A minibinder against a Streptomyces peptidoglycan-binding domain

The target is a small, helical sequence from a Streptomyces protein containing a peptidoglycan-binding domain. Its site takes in the N-terminus, a patch of aromatic and aliphatic side chains, and the last helix with its tail. The binder is a helical protein of 77 residues. All structures and effects on binding described here are computed, and none has been tested by experiment.

Target sequence: MGTNSWKAAQRMLNAWGYNAGTVDGAVGPNTIRALQKFLNAVGENAGTPDGIAGPQTRAAFWNYNATGC

Starting binder: SKKLTPELKKELREIADELEKKDGDAGKALKAIIDEGDEMSSEEILMLFAFMAGVINMIDPELVKKFREVVRKFLAQ

The predicted pose of the binder on its target:
């Protein structure tokens, strides 16, 4: 359980204006939506920022890590 | 499932120390990921690494090149 890691991510995503929701360390729809918006902003198509980590969103996480520019 | 091996943790810690010199919150975030890596799934780690790549790229674009190399080693396991 990565509570401190997720709180740190949530706080920083909120500071960037992506609205990750409450800084509580829970990986909920607001946190996933913020990550989707972030990925779309960096040019990785994570799909609609709907807060659901579906196949397209998970592929974007992998592609950004493996191939990013 | 992929793991943060001791070698990967060492490489990430070196990056986190450099990052903290420029942005304390960013450095602490990466250190938290290293410290909690054994408690997280590969998917959770990957999500956090994608986030950290964006953070590091904004702060130090040369450092993100090192970070992405370490992430690629993680993915290559």

Each mutant alters the binder and is compared with the running best, initially the starting design.

Asp25Glu/Glu44Gln/Leu46Ala leaves predicted affinity essentially unchanged and is not kept. Glu25 reaches the target's Met12 more fully, while Gln44 stays against target Trp6 without the former hydrogen bond. Ala46 keeps a backbone hydrogen bond to target Asn65 but gives up packing against it, Phe61 and Trp62. Gains and losses may offset each other.

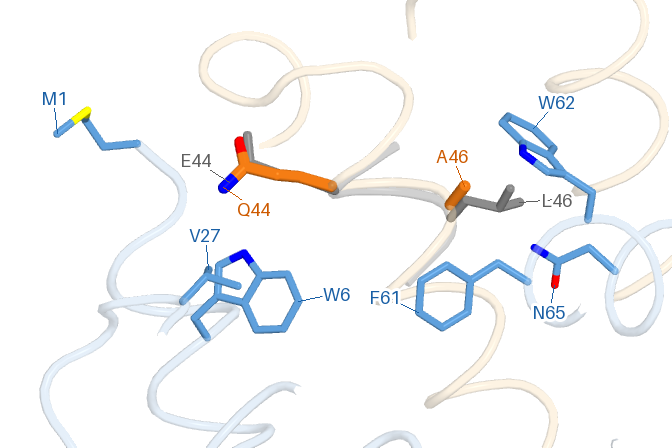
Leu46Ala and Glu44Gln near target Trp6, Phe61, Trp62 and Asn65, with old side chains gray, new ones orange and target residues blue. Here and below, any dashes link polar atoms that lie close in one sampled model; the text counts only contacts that most of the models share.

Glu36Gln is computed to be strongly unfavorable. Glu36, in binder helix 2, hydrogen-bonds to the backbone of target Asn4 and Ser5 and to the Ser5 side chain. Glutamine retains the backbone bonds but loses the serine hydroxyl and contact with target Gly2. These residues lie at the start of a helix, where exposed NH groups and the helix dipole probably favor a negative charge over a neutral amide.

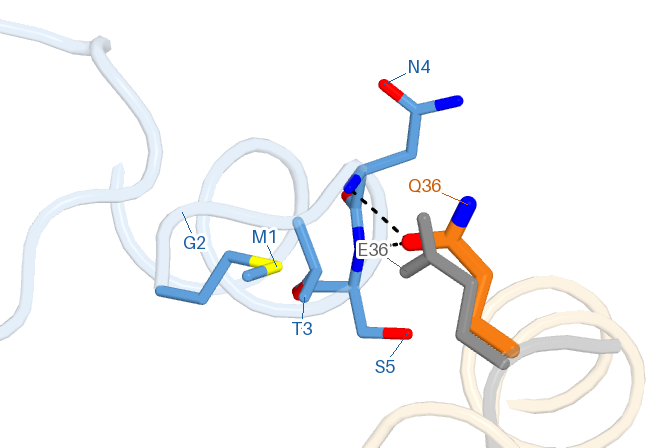
Glu36Gln beside target Gly2, Thr3, Asn4 and Ser5.

With Ile33Val/Asp35Asn/Arg68His, predicted affinity increases, and this mutant becomes the running best. Val33 preserves a backbone hydrogen bond to target Ser5, and position 35 has no stable partner before or after. His68 still lies against target Gly68 but lacks the arginine's bond to the target Tyr64 backbone. The contacts do not explain the gain.

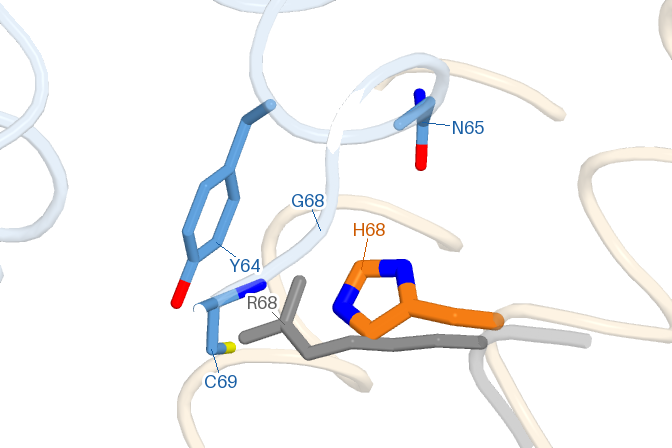
Arg68His with target Tyr64, Asn65, Gly68 and Cys69.

Ala32Lys/Glu36Met/Met40Pro makes the modelled interaction much weaker, and no reliable binding arrangement emerges. The original residues all sit against the target's N-terminal stretch, Gly2 to Ser5. Methionine cannot reproduce the hydrogen bonds of Glu36, a likely cause, though a long lysine in place of the small Ala32 or a proline in the binder's loop may contribute.

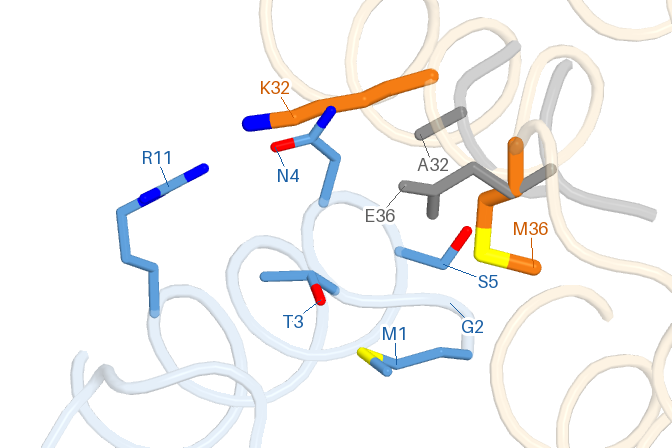
Glu36Met and Ala32Lys laid onto the earlier pose, near target Thr3, Asn4, Ser5 and Arg11.

Val55Glu/Met58His sharply decreases predicted affinity, and the binder's placement becomes uncertain. In binder helix 3, Val55 covers target Met12 and Trp16, and Met58 covers Trp16 and Phe38. Polar replacements would be costly to bury on such a nonpolar surface, although their separate effects are unknown.

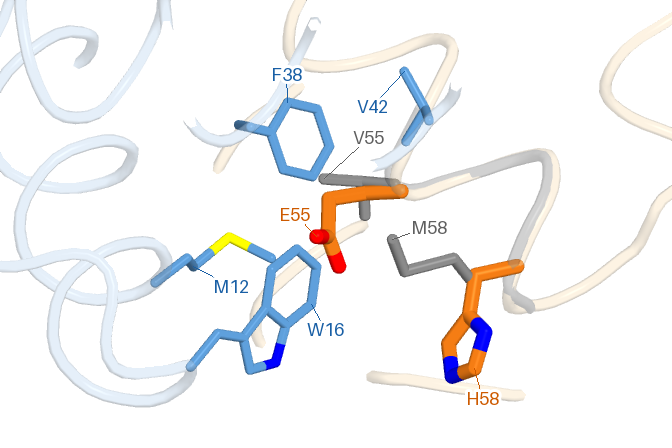
Val55Glu and Met58His laid onto the earlier pose, with target Met12, Trp16, Phe38 and Val42.

Ala50Met/Arg72Val is computed to be highly unfavorable. Ala50 rests on target Phe61 and makes a backbone hydrogen bond to target Asn65. Methionine reaches on to target Leu39, but that bond disappears, as does the packing of binder Leu46 and Leu75 against Asn65. The larger residue may push the helices apart. Val72, meanwhile, trims an already marginal contact.

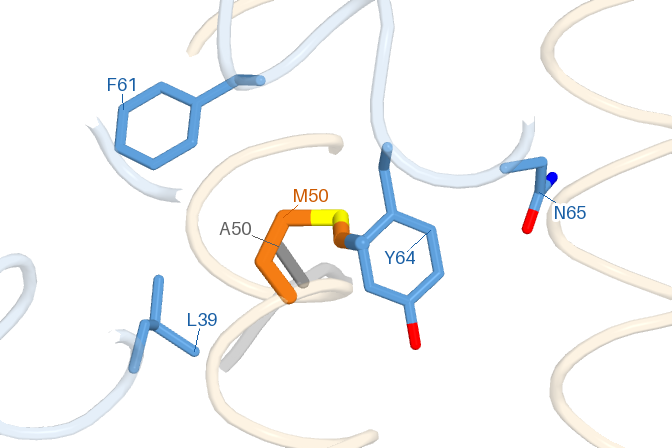
Ala50Met among target Leu39, Phe61, Tyr64 and Asn65.

Leu46Ile strengthens the modelled interaction and is carried forward. In the running best, Leu46 contacts target Asn65. Isoleucine keeps the backbone hydrogen bond there and settles against target Phe61 and Trp62, suggesting that its branching fits these rings better. Since alanine was tolerated in combination, this position seems to tune the fit without being essential.

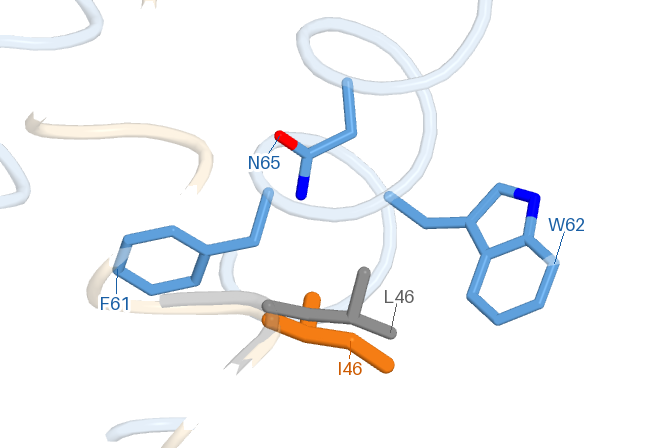
Leu46Ile against target Phe61, Trp62 and Asn65.

Met40Phe brings a large decrease in predicted affinity. The loop methionine touches target Gly2 and Ser5, whereas phenylalanine touches only Ser5, and binder Glu36 loses its bond to the target Thr3 backbone. A rigid ring may disturb a corner that a flexible chain can fill.

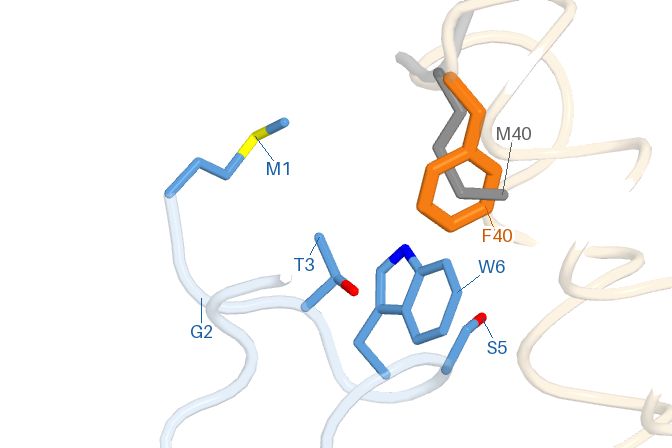
Met40Phe near target Gly2, Thr3, Ser5 and Trp6.

For Lys2Arg/Leu48Val/Phe51Leu, the modelled interaction gets far weaker. Binder Phe51 sits among the target's Ala9, Met12, Leu13, Trp16, Leu35 and Phe38, and leucine no longer reaches Met12, Trp16 or Phe38. An underfilled pocket is a plausible cause, but Val48 also loses target Ser5, and Arg2 only grazes target Trp62, against which the lysine lay.

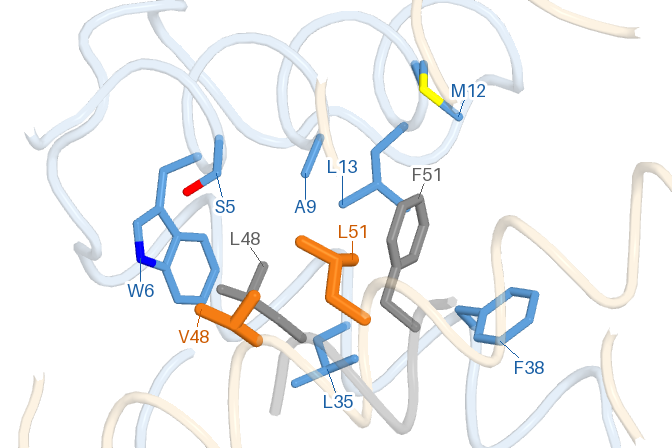
Phe51Leu and Leu48Val with target Ser5, Trp6, Ala9, Met12, Leu13, Leu35 and Phe38.

Val33Thr/Glu36Met is computed to be very unfavorable, yielding no dependable model of the complex. Val33 bonds to target Ser5 through its backbone, which threonine could in principle do too. Suspicion therefore falls mainly on the loss of the Glu36 carboxylate and its bonds to target Thr3, Asn4 and Ser5.

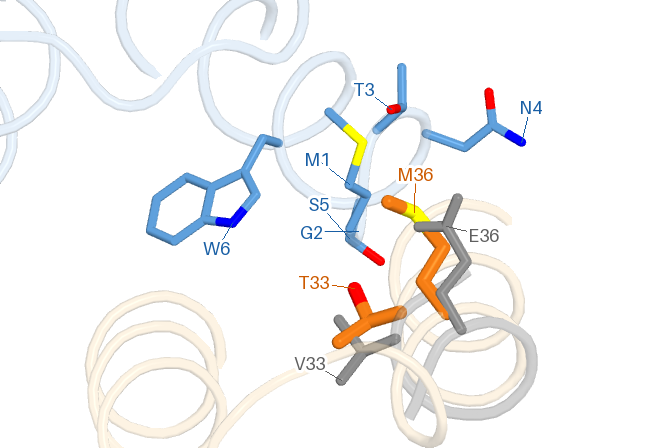
Glu36Met and Val33Thr laid onto the earlier pose, beside target Thr3, Asn4, Ser5 and Trp6.

With Ala29Tyr/Leu48Phe, predicted affinity decreases steeply. Tyr29 packs against target Ala8 and Met12, which alanine only brushed, and Phe48 adds target Ala9 to the leucine's partners, Ser5 and Trp6. Yet binder Ala32, Glu36 and Met40 each lose a contact with the target's N-terminal stretch. The added bulk may lever that region out of place.

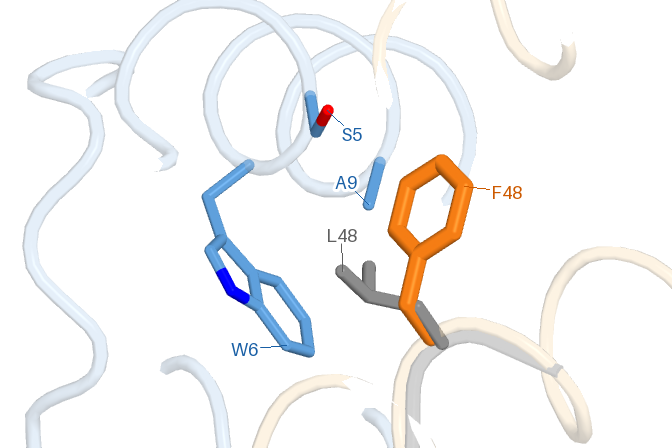
Leu48Phe against target Ser5, Trp6 and Ala9.

Val33Thr/Glu36Asn greatly weakens the modelled interaction, leaving the binder without a well-defined position. Asparagine can form hydrogen bonds, but it is neutral and shorter than glutamate. The result fits a need for charge at the start of the target's first helix, though Thr33 is never tested alone.

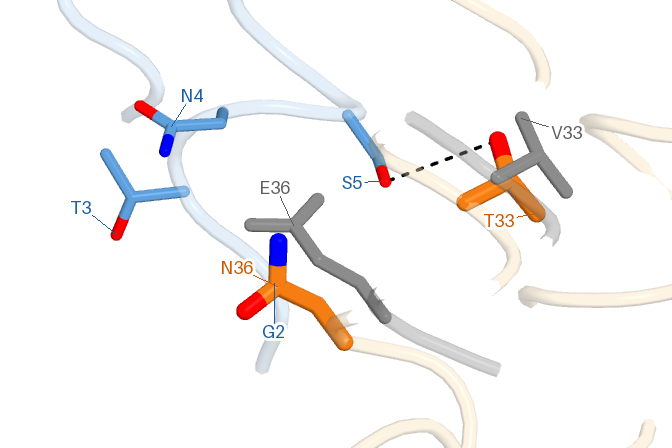
Glu36Asn and Val33Thr near target Gly2, Thr3, Asn4 and Ser5.

Glu39Asn/Ala53Trp is computed to be markedly unfavorable. Asn39 preserves the main-chain hydrogen bond with target Met1. Trp53 keeps the alanine's contact with target Tyr64 and extends to target Gly68. Other packing appears, but binder Ala50 loses its bond to target Asn65, and binder Met40 and Glu44 part from target Ser5 and Trp6, respectively. The large indole may tilt the binder.

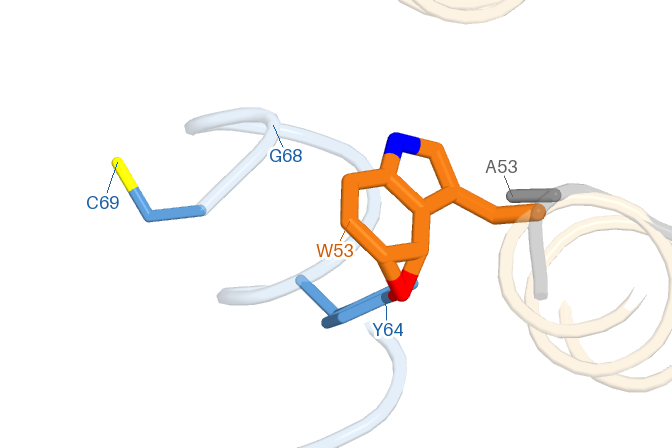
Ala53Trp with target Tyr64, Gly68 and Cys69.

Arg72His decreases predicted affinity. In binder helix 4, histidine retains the arginine's packing and backbone-directed bond at target Ala66 and adds a bond to the target Asn65 backbone. Binder His68 loses its own bond to that backbone, so the histidines may compete for a partner.

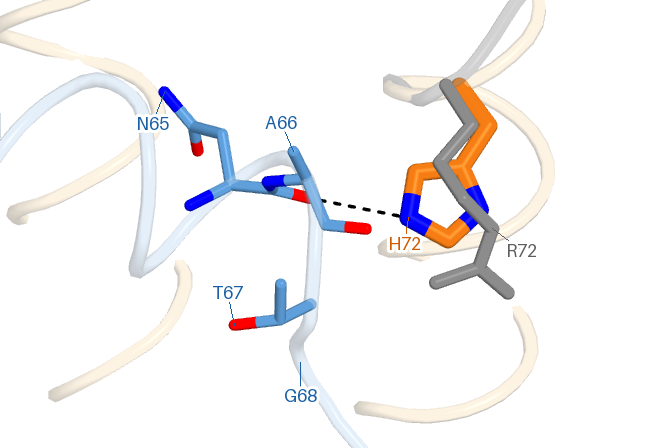
Arg72His beside target Asn65, Ala66, Thr67 and Gly68.

Leu75His makes the modelled interaction much weaker. Both side chains touch target Trp62, Asn65 and Ala66, but with histidine, binder Ala50 loses its bond to Asn65, and contacts with target Ser5 and Trp6 lapse. A flat, polar ring probably suits this niche less well than an aliphatic chain.

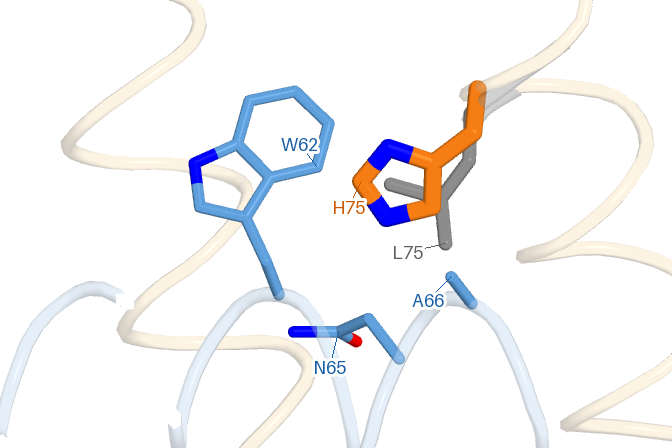
Leu75His against target Trp62, Asn65 and Ala66.

Ala29Phe/His68Lys is computed to be favorable and becomes the running best. Phe29 spreads over target Ala8, Ala9 and Met12, where alanine made little contact. Lys68 trades the histidine's contacts with target Asn65 and Gly68 for hydrogen bonds to the backbone of target Tyr64 and Thr67, and binder Lys65 now meets target Cys69. Either mutation could supply the gain. Position 29 evidently has room for a ring, so the earlier loss with tyrosine may reflect its hydroxyl or the accompanying Leu48Phe.

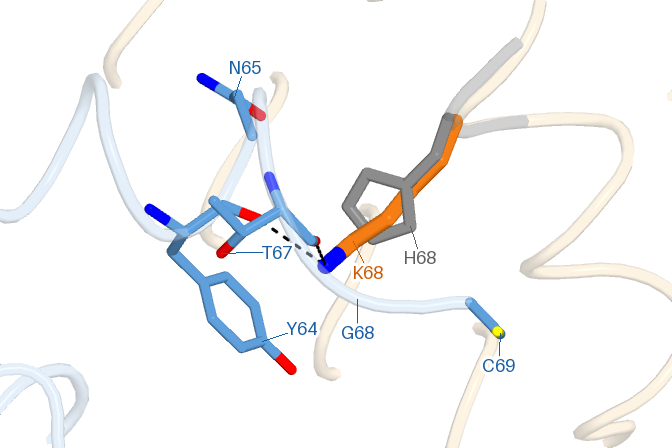
His68Lys with target Tyr64, Asn65, Thr67, Gly68 and Cys69.

Ala32Asp/Glu36Asp/Gly54Ala has no appreciable effect on predicted affinity and is not adopted. Asp36 loses the bonds to the target Thr3 backbone and Asn4 side chain, but still bonds to the Asn4 and Ser5 backbone and the Ser5 hydroxyl. Asp32 keeps its backbone bond to target Ser5, and Ala54 fills out contact with target Trp16, Phe38 and Tyr64. Compensation is possible, but the contrast with glutamine and asparagine suggests that charge matters more than length at position 36.

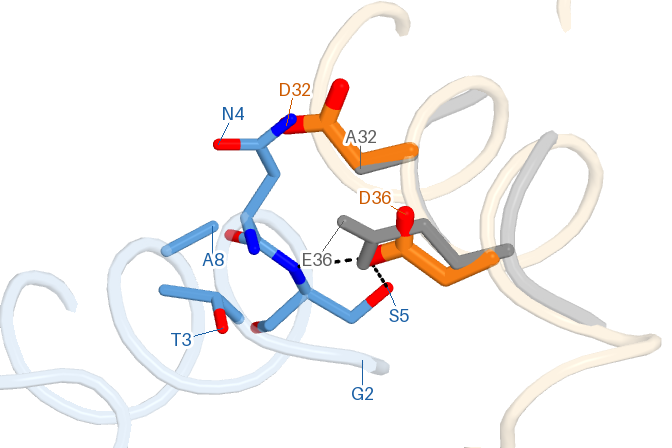
Glu36Asp and Ala32Asp near target Gly2, Thr3, Asn4, Ser5 and Ala8.

The best design overall differs from the start by Ala29Phe/Ile33Val/Asp35Asn/Leu46Ile/Arg68Lys. Its predicted affinity is far higher, and its interface is modelled with confidence.

Final binder: SKKLTPELKKELREIADELEKKDGDAGKFLKAVINEGDEMSSEEIIMLFAFMAGVINMIDPELVKKFKEVVRKFLAQ

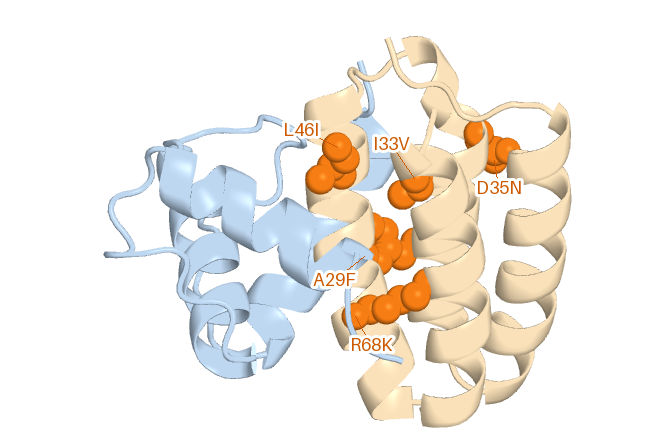
The final complex, with the target pale blue, the binder pale orange and side chains that differ from the start as orange spheres.

Against this target, the predictions favor a carboxylate at binder position 36, facing the start of the target's first helix, with flexible Met40 nearby. They favor a nonpolar center, with binder Phe51 in the pocket around target Leu13, Trp16 and Leu35, flanked by Leu48, Val55 and Met58. Binder Ile46 and Leu75 supply aliphatic packing around target Trp62, while small residues at 50 and 53 appear to let helix 3 lie close to target Tyr64 and Asn65. At the edges, the predictions favor Phe29 paired with Lys68, and arginine over histidine at 72, the basic side chains bonding to the target's C-terminal backbone. They disfavor neutral residues at 36, polar groups on the hydrophobic surfaces, a ring at 40 and, on the evidence of combined mutations, a smaller residue at 51 or extra bulk at 48, 50 and 53.